# Interface changes in an antibody Fv modelled against alpha-toxin Cn12

The starting design is an antibody Fv that sits across a helix and the adjoining loops of its target, alpha-toxin Cn12 from the scorpion Centruroides noxius. All structures and binding outcomes described here are computed, and none is measured.

Target sequence: RDGYPLASNGCKFGCSGLGENNPTCNHVCEKKAGSDYGYCYAWTCYCEHVAEGTVLWGDSGTGPCRS

Starting design: VH: EVQLVESGGGLVQPGGSLRLSCAASGFTFSDYNMNWVRQAPGKGLEWVGEIKSKARGYTTHYAESVKGRFTISRDDSKNSLYLQMNSLKTEDTAVYYCARTEKEKSPRGYYYYYFDPWGQGTTVTVSS VL: DIVMTQTPLSLSVTPGQPASISCKSSQSLVYKDLPADLNWVLQKPGQSPQRLIYEGSNRFSGVPDRFSGSGSGTDFTLKISRVEAEDVGVYYCMQNRYLPTFGQGTKLEIK

Predicted structure:
Amino acid sequence: RDGYPLASNGCKFGCSGLGENNPTCNHVCEKKAGSDYGYCYAWTCYCEHVAEGTVLWGDSGTGPCRS
Amino acid sequence: EVQLVESGGGLVQPGGSLRLSCAASGFTFSDYNMNWVRQAPGKGLEWVGEIKSKARGYTTHYAESVKGRFTISRDDSKNSLYLQMNSLKTEDTAVYYCARTEKEKSPRGYYYYYFDPWGQGTTVTVSS
Amino acid sequence: DIVMTQTPLSLSVTPGQPASISCKSSQSLVYKDLPADLNWVLQKPGQSPQRLIYEGSNRFSGVPDRFSGSGSGTDFTLKISRVEAEDVGVYYCMQNRYLPTFGQGTKLEIK
């Protein structure tokens, strides 16, 4: 699966800079999703090949985001 | 039963080349990122580089101290990791370990990454 | 590159007494609510390195509870509450928030 991982507050991880090969999003994806590749899309981190059982934005029971 | 065994170490002159091998067993080698870590005599550990799994296209990363001189490769059909060392310097003298990147999910729901297992090491001596 | 600085570089401890090792990183190992990417590794004499602590403070399975890690950001500490003969070796902190780097190591000896 690919998608947006969620922080402990239910929100997507913010990012800045250009999309591909984003070090911040690679780190977020490694730690939250068990993935070693991510990129910044629409100011939020998107992860590829997430580990099985990873909760992503839009999954049942997610939300609301609490800033 | 998960094992890594390094080989190919030896004595080589400065400017020379040497190729190390790491034989893996007891796990699905193609699923894991692999690393080389070295330890100079009487010194601490230094990460040398990594090669990503098949799923991540075998992408490589290197420490600055070896970039441009060392090349990491793997052959998943042979469960083998390689380190090609060119333009060797006396400062490259070390025991070279291969190590598998393992990951686990903590009780808090975060993944953490660590090296396990480590091989027993192979010694490279670069000397005139 | 992230520089990891350990103090002391050598420790001689009477059996049964505590030991403490400091590790400082040149940059923060904590990002937002993600745990610190700080590991502790032990290399016993004549052996390959072995894992001790992950995320700054959590023991790996099989590690005795006399080992504890603490700290956050750039400053981390490994403590051994009661040193035993089997604890002899070189202790390394290692960060993997970025490309991995190790501290210089702290050699623990029994006196």

Numbering runs sequentially along each chain, not by an antibody scheme. On the helix, target K31 forms salt bridges with light-chain D37 and E55 and lies against light-chain L34 and heavy-chain Y111. The heavy-chain loop CDR-H3 covers target E30 to G34, while CDR-H2 reaches target D36 and its neighbours. The light-chain loops CDR-L1 and CDR-L3 meet target S8, F13, T24, H27 and V28. Each mutant is compared with its parent, the best design up to that point.

1. Heavy-chain position 56 changes from R to Y, and light-chain position 37 from D to Y. The arginine pairs with target D36 and E48, while the aspartate pairs with target K31 and hydrogen-bonds to H27. This mutant is predicted to be a far worse binder than the parent and is discarded. It cannot be placed reliably on the toxin, so the loss of salt bridges is only a plausible cause.

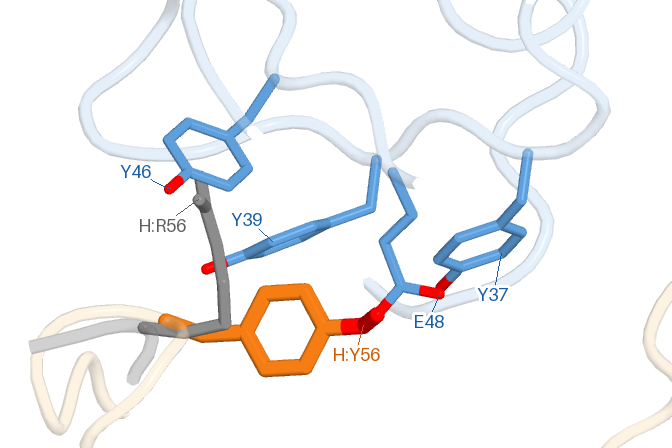
Heavy-chain R to Y at 56 near target Y37, Y39 and E48, parent superposed, with the old side chain gray, the new orange and the target blue. Dashes in these pictures mark polar contacts in a single prediction; the discussion ignores those that don't recur across predictions.

2. K to P at heavy-chain position 103 accompanies Y to F at light-chain position 31. The lysine hydrogen-bonds to the backbone of target G34, and the tyrosine rests on target T24 and V28. In the model, the mutant looks like a probably worse binder, and the parent stays. Its placement is uncertain, but proline cannot donate the lysine's hydrogen bond and may distort CDR-H3.

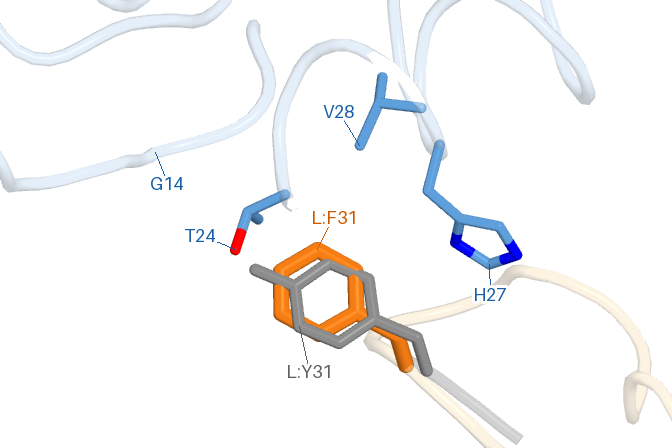
Light-chain Y to F at 31, with target T24, H27 and V28.

3. The heavy chain takes R to Y at position 56 and T to I at position 101. The arginine touches target D36, Y37, E48 and H49, whereas the threonine has no lasting contact. The predicted effect on binding is neutral, and the parent is retained. The tyrosine lies against target D36, Y37 and H49 and bonds to the D36 backbone, perhaps offsetting the lost salt bridges, while the isoleucine stays unengaged. This suggests that mutant 1 suffers mainly from replacing light-chain D37.

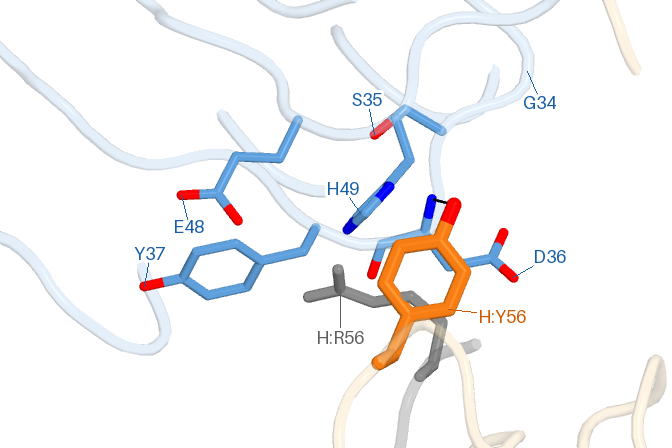
Heavy-chain R to Y at 56, with target D36, Y37 and H49.

4. Two heavy-chain tyrosines change, Y to L at position 111 and Y to G at position 113. The first covers target K31, A33, G34 and A51, and the second lies on target E30 and bonds to its backbone. When these changes enter the parent, modelled binding is weakened, so neither is kept. No dependable pose emerges, though removing two rings presumably leaves the end of the helix poorly covered.

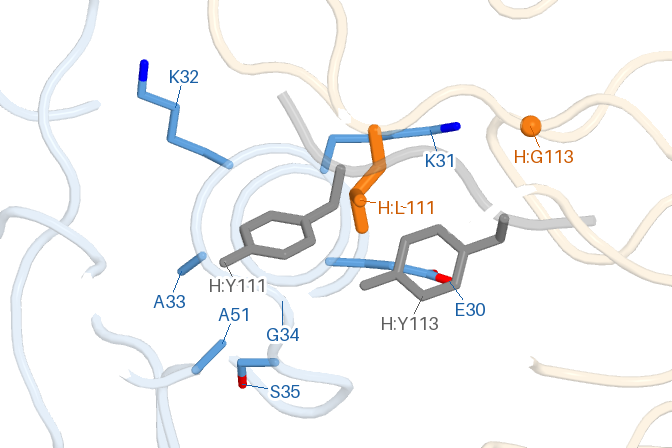
Heavy-chain Y to L at 111 and Y to G at 113, with target E30 to S35.

5. Y to F is made at both heavy-chain positions 110 and 111, which touch target K32 and the patch around K31, respectively. The changes spare predicted affinity but are not adopted. Both phenylalanines preserve the earlier contacts, including the backbone hydrogen bonds from position 111 to target K31, so the two hydroxyl groups appear dispensable.

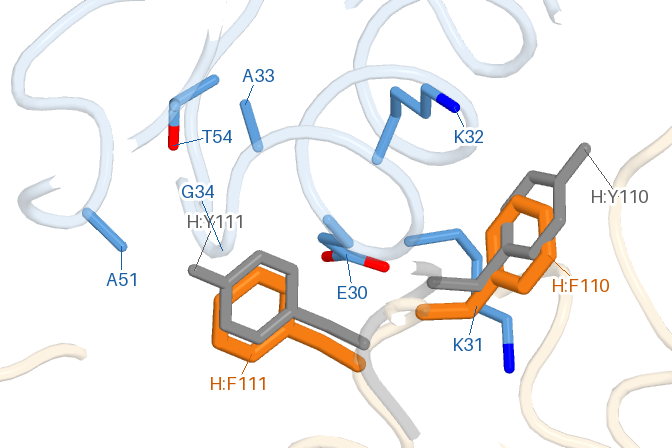
Heavy-chain Y to F at 110 and 111, with target K31, K32 and A51.

6. The light chain takes K to Y at position 32 and N to D at position 96, where neither original residue holds a steady contact. The mutant is predicted to be a better binder and becomes the parent. The tyrosine settles against target F13 and G14 and bonds to the G14 backbone, plausibly because glycine leaves room for a ring. The aspartate only grazes target H27. Elsewhere, heavy-chain K52 gains a salt bridge to target E30, and light-chain E55 loses its bridge to target K31. Neither change can be credited alone.

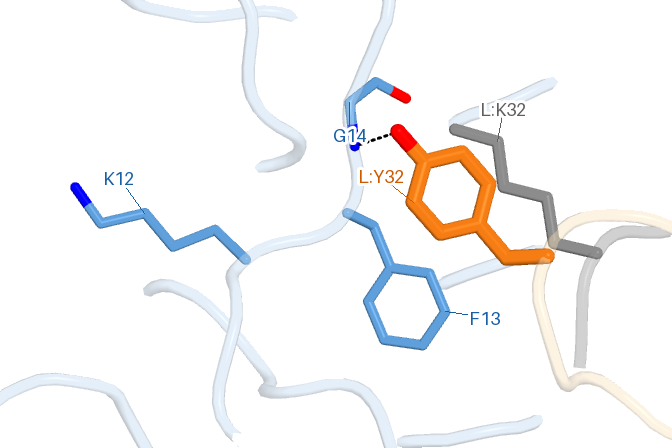
Light-chain K to Y at 32, with target K12, F13 and G14.

7. L to N at light-chain position 34 is combined with R to L at light-chain position 97. The leucine contacts target F13, V28 and K31, and the arginine lies on target H27. The modelled mutant looks like a far worse binder and is dropped. Its pose is unresolved. A short polar amide probably suits the hydrophobic patch poorly, although losing the arginine may matter too.

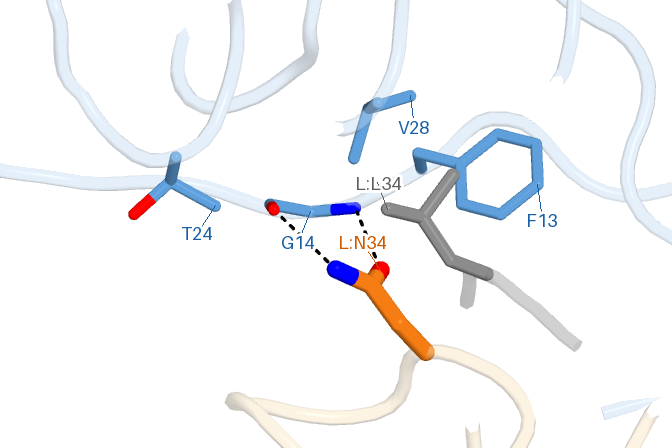
Light-chain L to N at 34, parent superposed, with target F13, T24 and V28.

8. Heavy-chain position 52 changes from K to Y, and light-chain position 32 from Y to R. The lysine bridges target E30 and D36, and the parent's tyrosine covers target F13 and G14. The computed effect on binding is negative, and the parent stands. The antibody docks differently, with heavy-chain Y52 on target P23 and light-chain R32 bonded to the backbone of target G61. Losing a contact point on each chain may explain the shift.

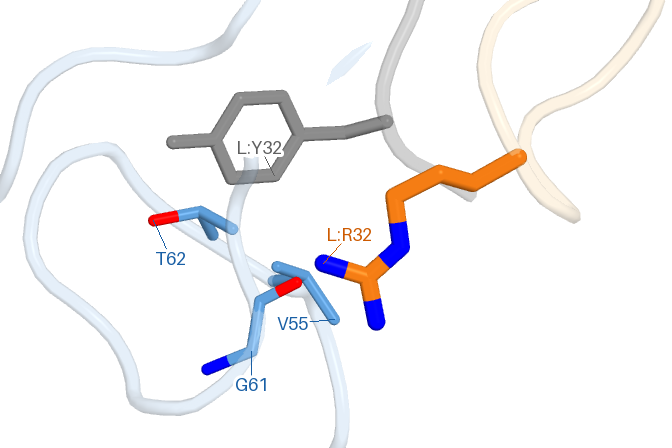
Light-chain Y to R at 32, parent superposed, with target V55, G61 and T62.

9. The heavy chain takes R to N at position 56, which pairs with target D36, and Y to W at position 111, which spans target K31, A33, G34 and A51. When both are introduced, predicted binding is essentially unchanged, and the parent is kept. The asparagine hydrogen-bonds to target D36, and the tryptophan reproduces the tyrosine's contacts. Position 56 apparently needs no charge, while position 111 accepts a larger ring.

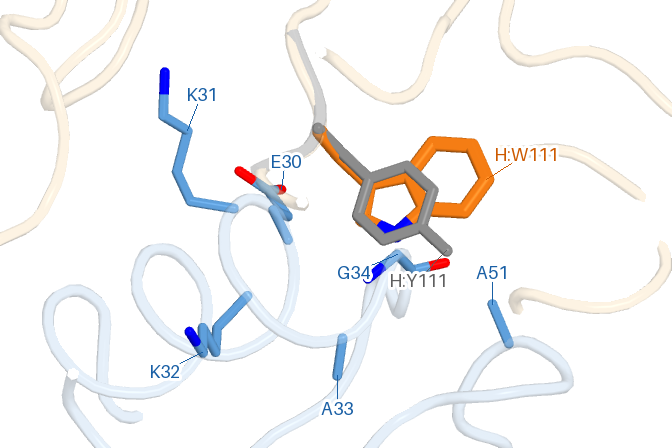
Heavy-chain Y to W at 111, with target K31, A33, G34 and A51.

10. K to N at heavy-chain position 52 accompanies Y to Q at light-chain position 31. The lysine pairs with target E30 and D36, while the tyrosine covers target T24 and V28 and bonds to the G14 backbone. The changes compromise predicted affinity and are rejected. The asparagine makes no stable contact, and the glutamine merely brushes target T24 and H27. Heavy-chain R56 and light-chain Y32 take over some vacated contacts, apparently without making up the loss.

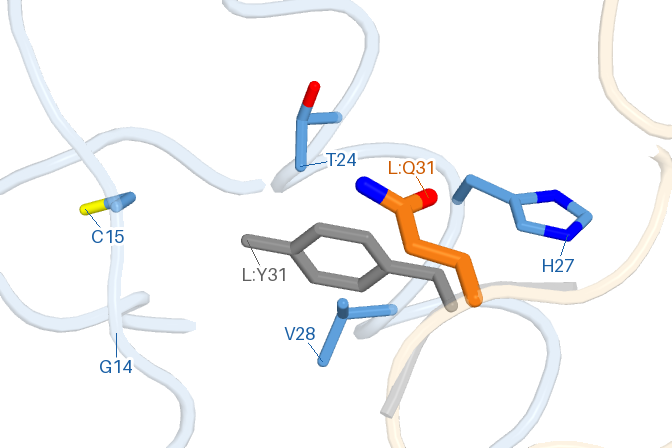
Light-chain Y to Q at 31, with target G14, T24, H27 and V28.

11. A single change, L to M at light-chain position 34, replaces the residue lying against target F13, V28 and K31. The mutant is computed to be a better binder and becomes the parent. Methionine touches the same three residues, but target K31 gains packing from heavy-chain Y110 and Y113 and a salt bridge from light-chain D96. The flexible, unbranched side chain may let its neighbours close around that lysine while keeping the hydrophobic patch covered.

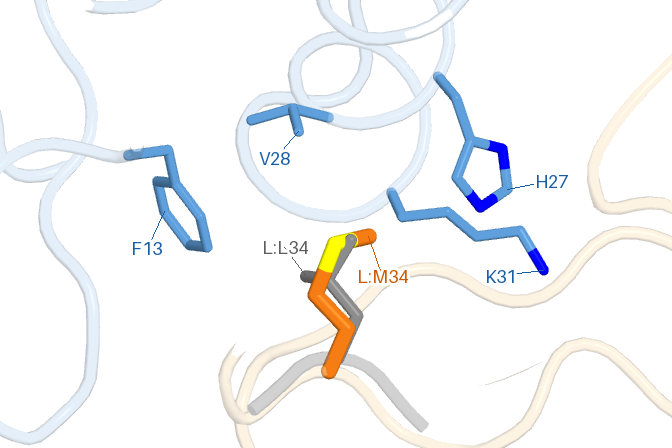
Light-chain L to M at 34, with target F13, V28 and K31.

12. The heavy chain takes K to R at position 103 and K to L at position 105. The first lysine bonds to the backbone of target G34, and the second has no regular partner on the toxin. In the model, this mutant looks like a better binder, and both changes are carried forward. The arginine keeps the bond and also rests on target G34, as its flat guanidinium group might allow, while the backbone of heavy-chain G109 bonds to target K32. The leucine makes no steady contact, but could contribute by shaping the loop.

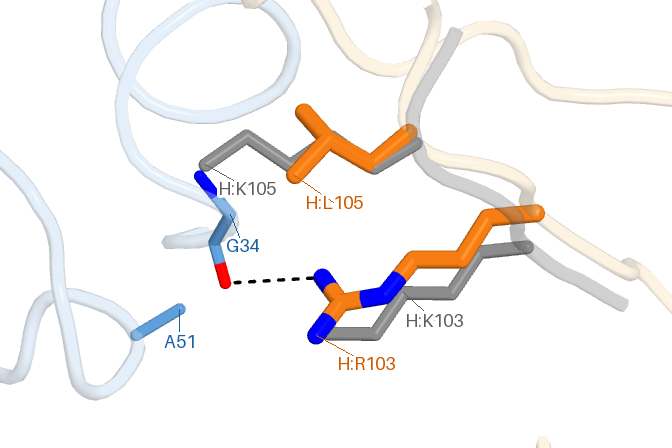
Heavy-chain K to R at 103 and K to L at 105, with target G34 and A51.

13. R to P at heavy-chain position 103 is paired with D to Y at light-chain position 96. The arginine holds target G34, while the aspartate pairs with target K31 and bonds through its own backbone to target H27. The predicted effect on binding is strongly negative, so the parent remains. The proline loses contact, the tyrosine scarcely reaches target H27 and K31, and heavy-chain R56 loses its bridge to target D36. Both changes remove polar interactions and may share the cost.

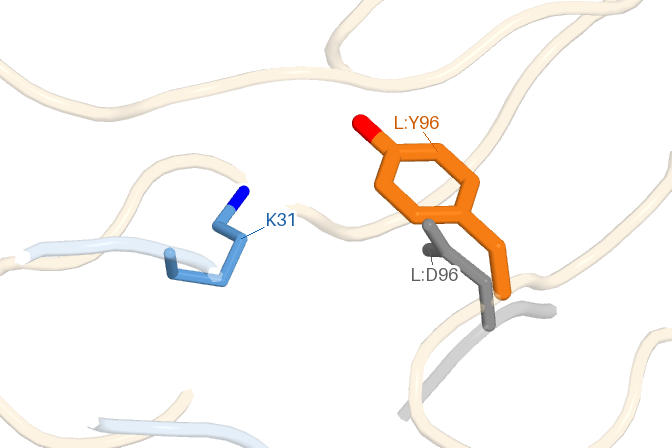
Light-chain D to Y at 96, with target K31.

14. The heavy chain takes R to Y at position 56 and Y to E at position 111. The arginine engages target G34 and D36, and the tyrosine covers target K31, A33 and G34. When these enter the parent, modelled binding is greatly weakened, and they are discarded. No trustworthy pose results. Since mutant 3 tolerates tyrosine at 56, the glutamate is the likelier cause, putting a charge where aromatic rings fit.

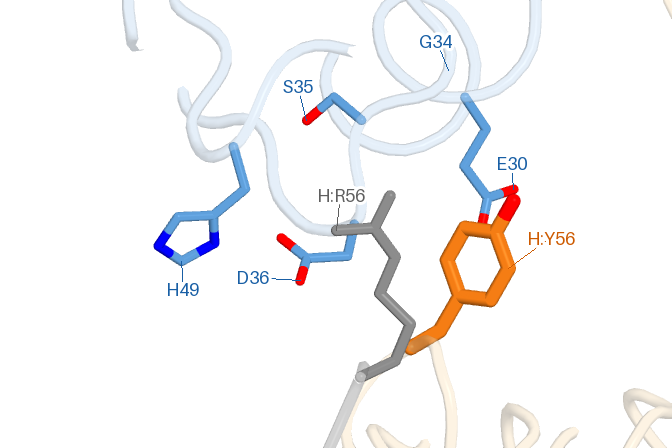
Heavy-chain R to Y at 56, with target G34, D36 and H49.

15. Y to W at heavy-chain position 110 enlarges a ring that now touches target F13, K31 and K32. The change compromises predicted affinity and is not kept. Tryptophan meets the same residues, so its own contacts do not explain the result. Its bulk may displace neighbours, since heavy-chain G109 loses its bond to target K32 and heavy-chain Y113 leaves target K31.

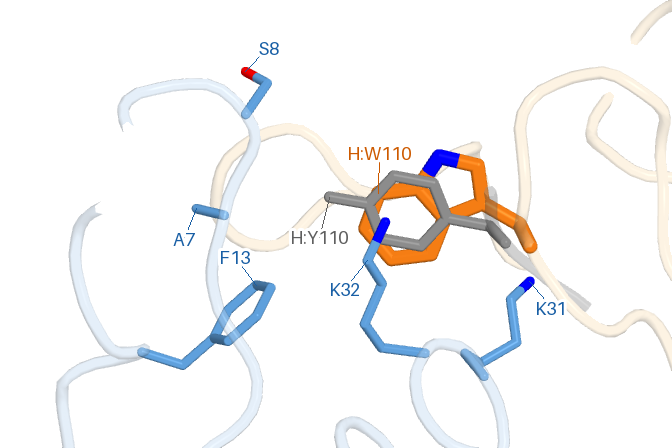
Heavy-chain Y to W at 110, with target F13, K31 and K32.

16. Y to K at light-chain position 32 and D to N at light-chain position 96 restore two starting residues. The tyrosine lies on target F13 and G14, and the aspartate engages target H27 and K31. The mutant is predicted to be a worse binder than the parent, which is retained. Neither restored residue keeps a steady contact, which supports the pair's value in mutant 6 without separating their roles.

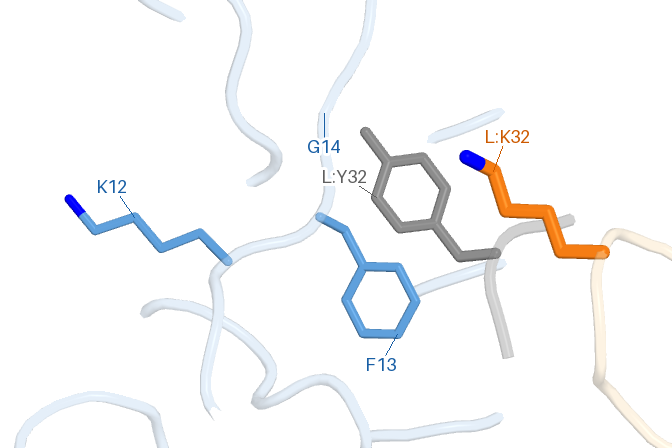
Light-chain Y to K at 32, with target K12, F13 and G14.

17. D to S at light-chain position 96 alone replaces the residue contacting target H27 and K31. The modelled mutant looks like a worse binder and is set aside. Serine only skims target H27, and although light-chain E55 regains its bridge to target K31, heavy-chain Y110 and Y113 lose packing. The aspartate therefore matters in its own right, probably by holding the target lysine with its charge.

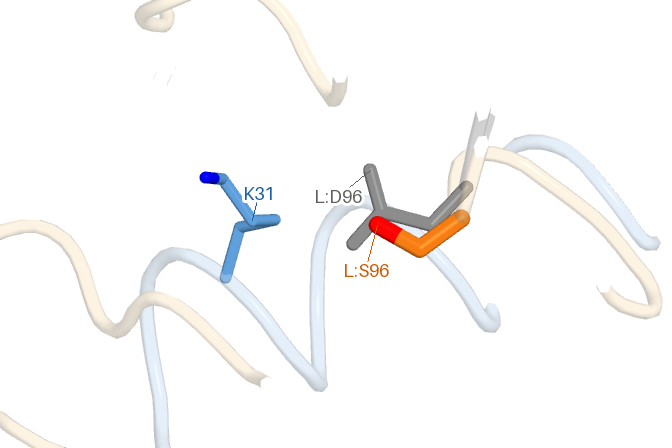
Light-chain D to S at 96, with target K31.

The best design overall is mutant 12, which carries light-chain Y32, M34 and D96 and heavy-chain R103 and L105. It is predicted to bind far better than the starting design, with moderate confidence in the modelled interface.

Final design: VH: EVQLVESGGGLVQPGGSLRLSCAASGFTFSDYNMNWVRQAPGKGLEWVGEIKSKARGYTTHYAESVKGRFTISRDDSKNSLYLQMNSLKTEDTAVYYCARTERELSPRGYYYYYFDPWGQGTTVTVSS VL: DIVMTQTPLSLSVTPGQPASISCKSSQSLVYYDMPADLNWVLQKPGQSPQRLIYEGSNRFSGVPDRFSGSGSGTDFTLKISRVEAEDVGVYYCMQDRYLPTFGQGTKLEIK

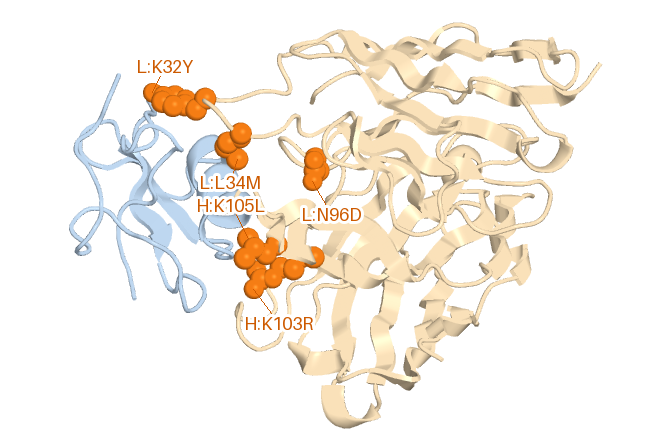
The final complex, with the target pale blue, the binder pale orange and side chains that differ from the start as orange spheres.

The predictions favor a binder that surrounds target K31, with acidic residues at light-chain positions 37 and 96 meeting its charge and aromatic rings at heavy-chain positions 110, 111 and 113 packed around it. Heavy-chain position 111 accepts Y, F or W, whereas 110 accepts Y or F and fares worse with W. The patch at target F13 and V28 favors a hydrophobic residue at light-chain position 34, with methionine ahead of leucine.

On the less direct evidence of paired changes, the predictions also favor tyrosines at light-chain positions 31 and 32, lysine at heavy-chain position 52 opposite target E30, and arginine at heavy-chain position 103 against target G34. Heavy-chain position 56 is more permissive, with R, Y and N all reaching target D36. The clearest change to avoid is removing the charge at light-chain position 96. Other likely liabilities, seen only in combination, are proline at heavy-chain position 103, non-aromatic residues at heavy-chain positions 111 and 113, and, in the light chain, a polar residue at 34, tyrosine at 37 or leucine at 97.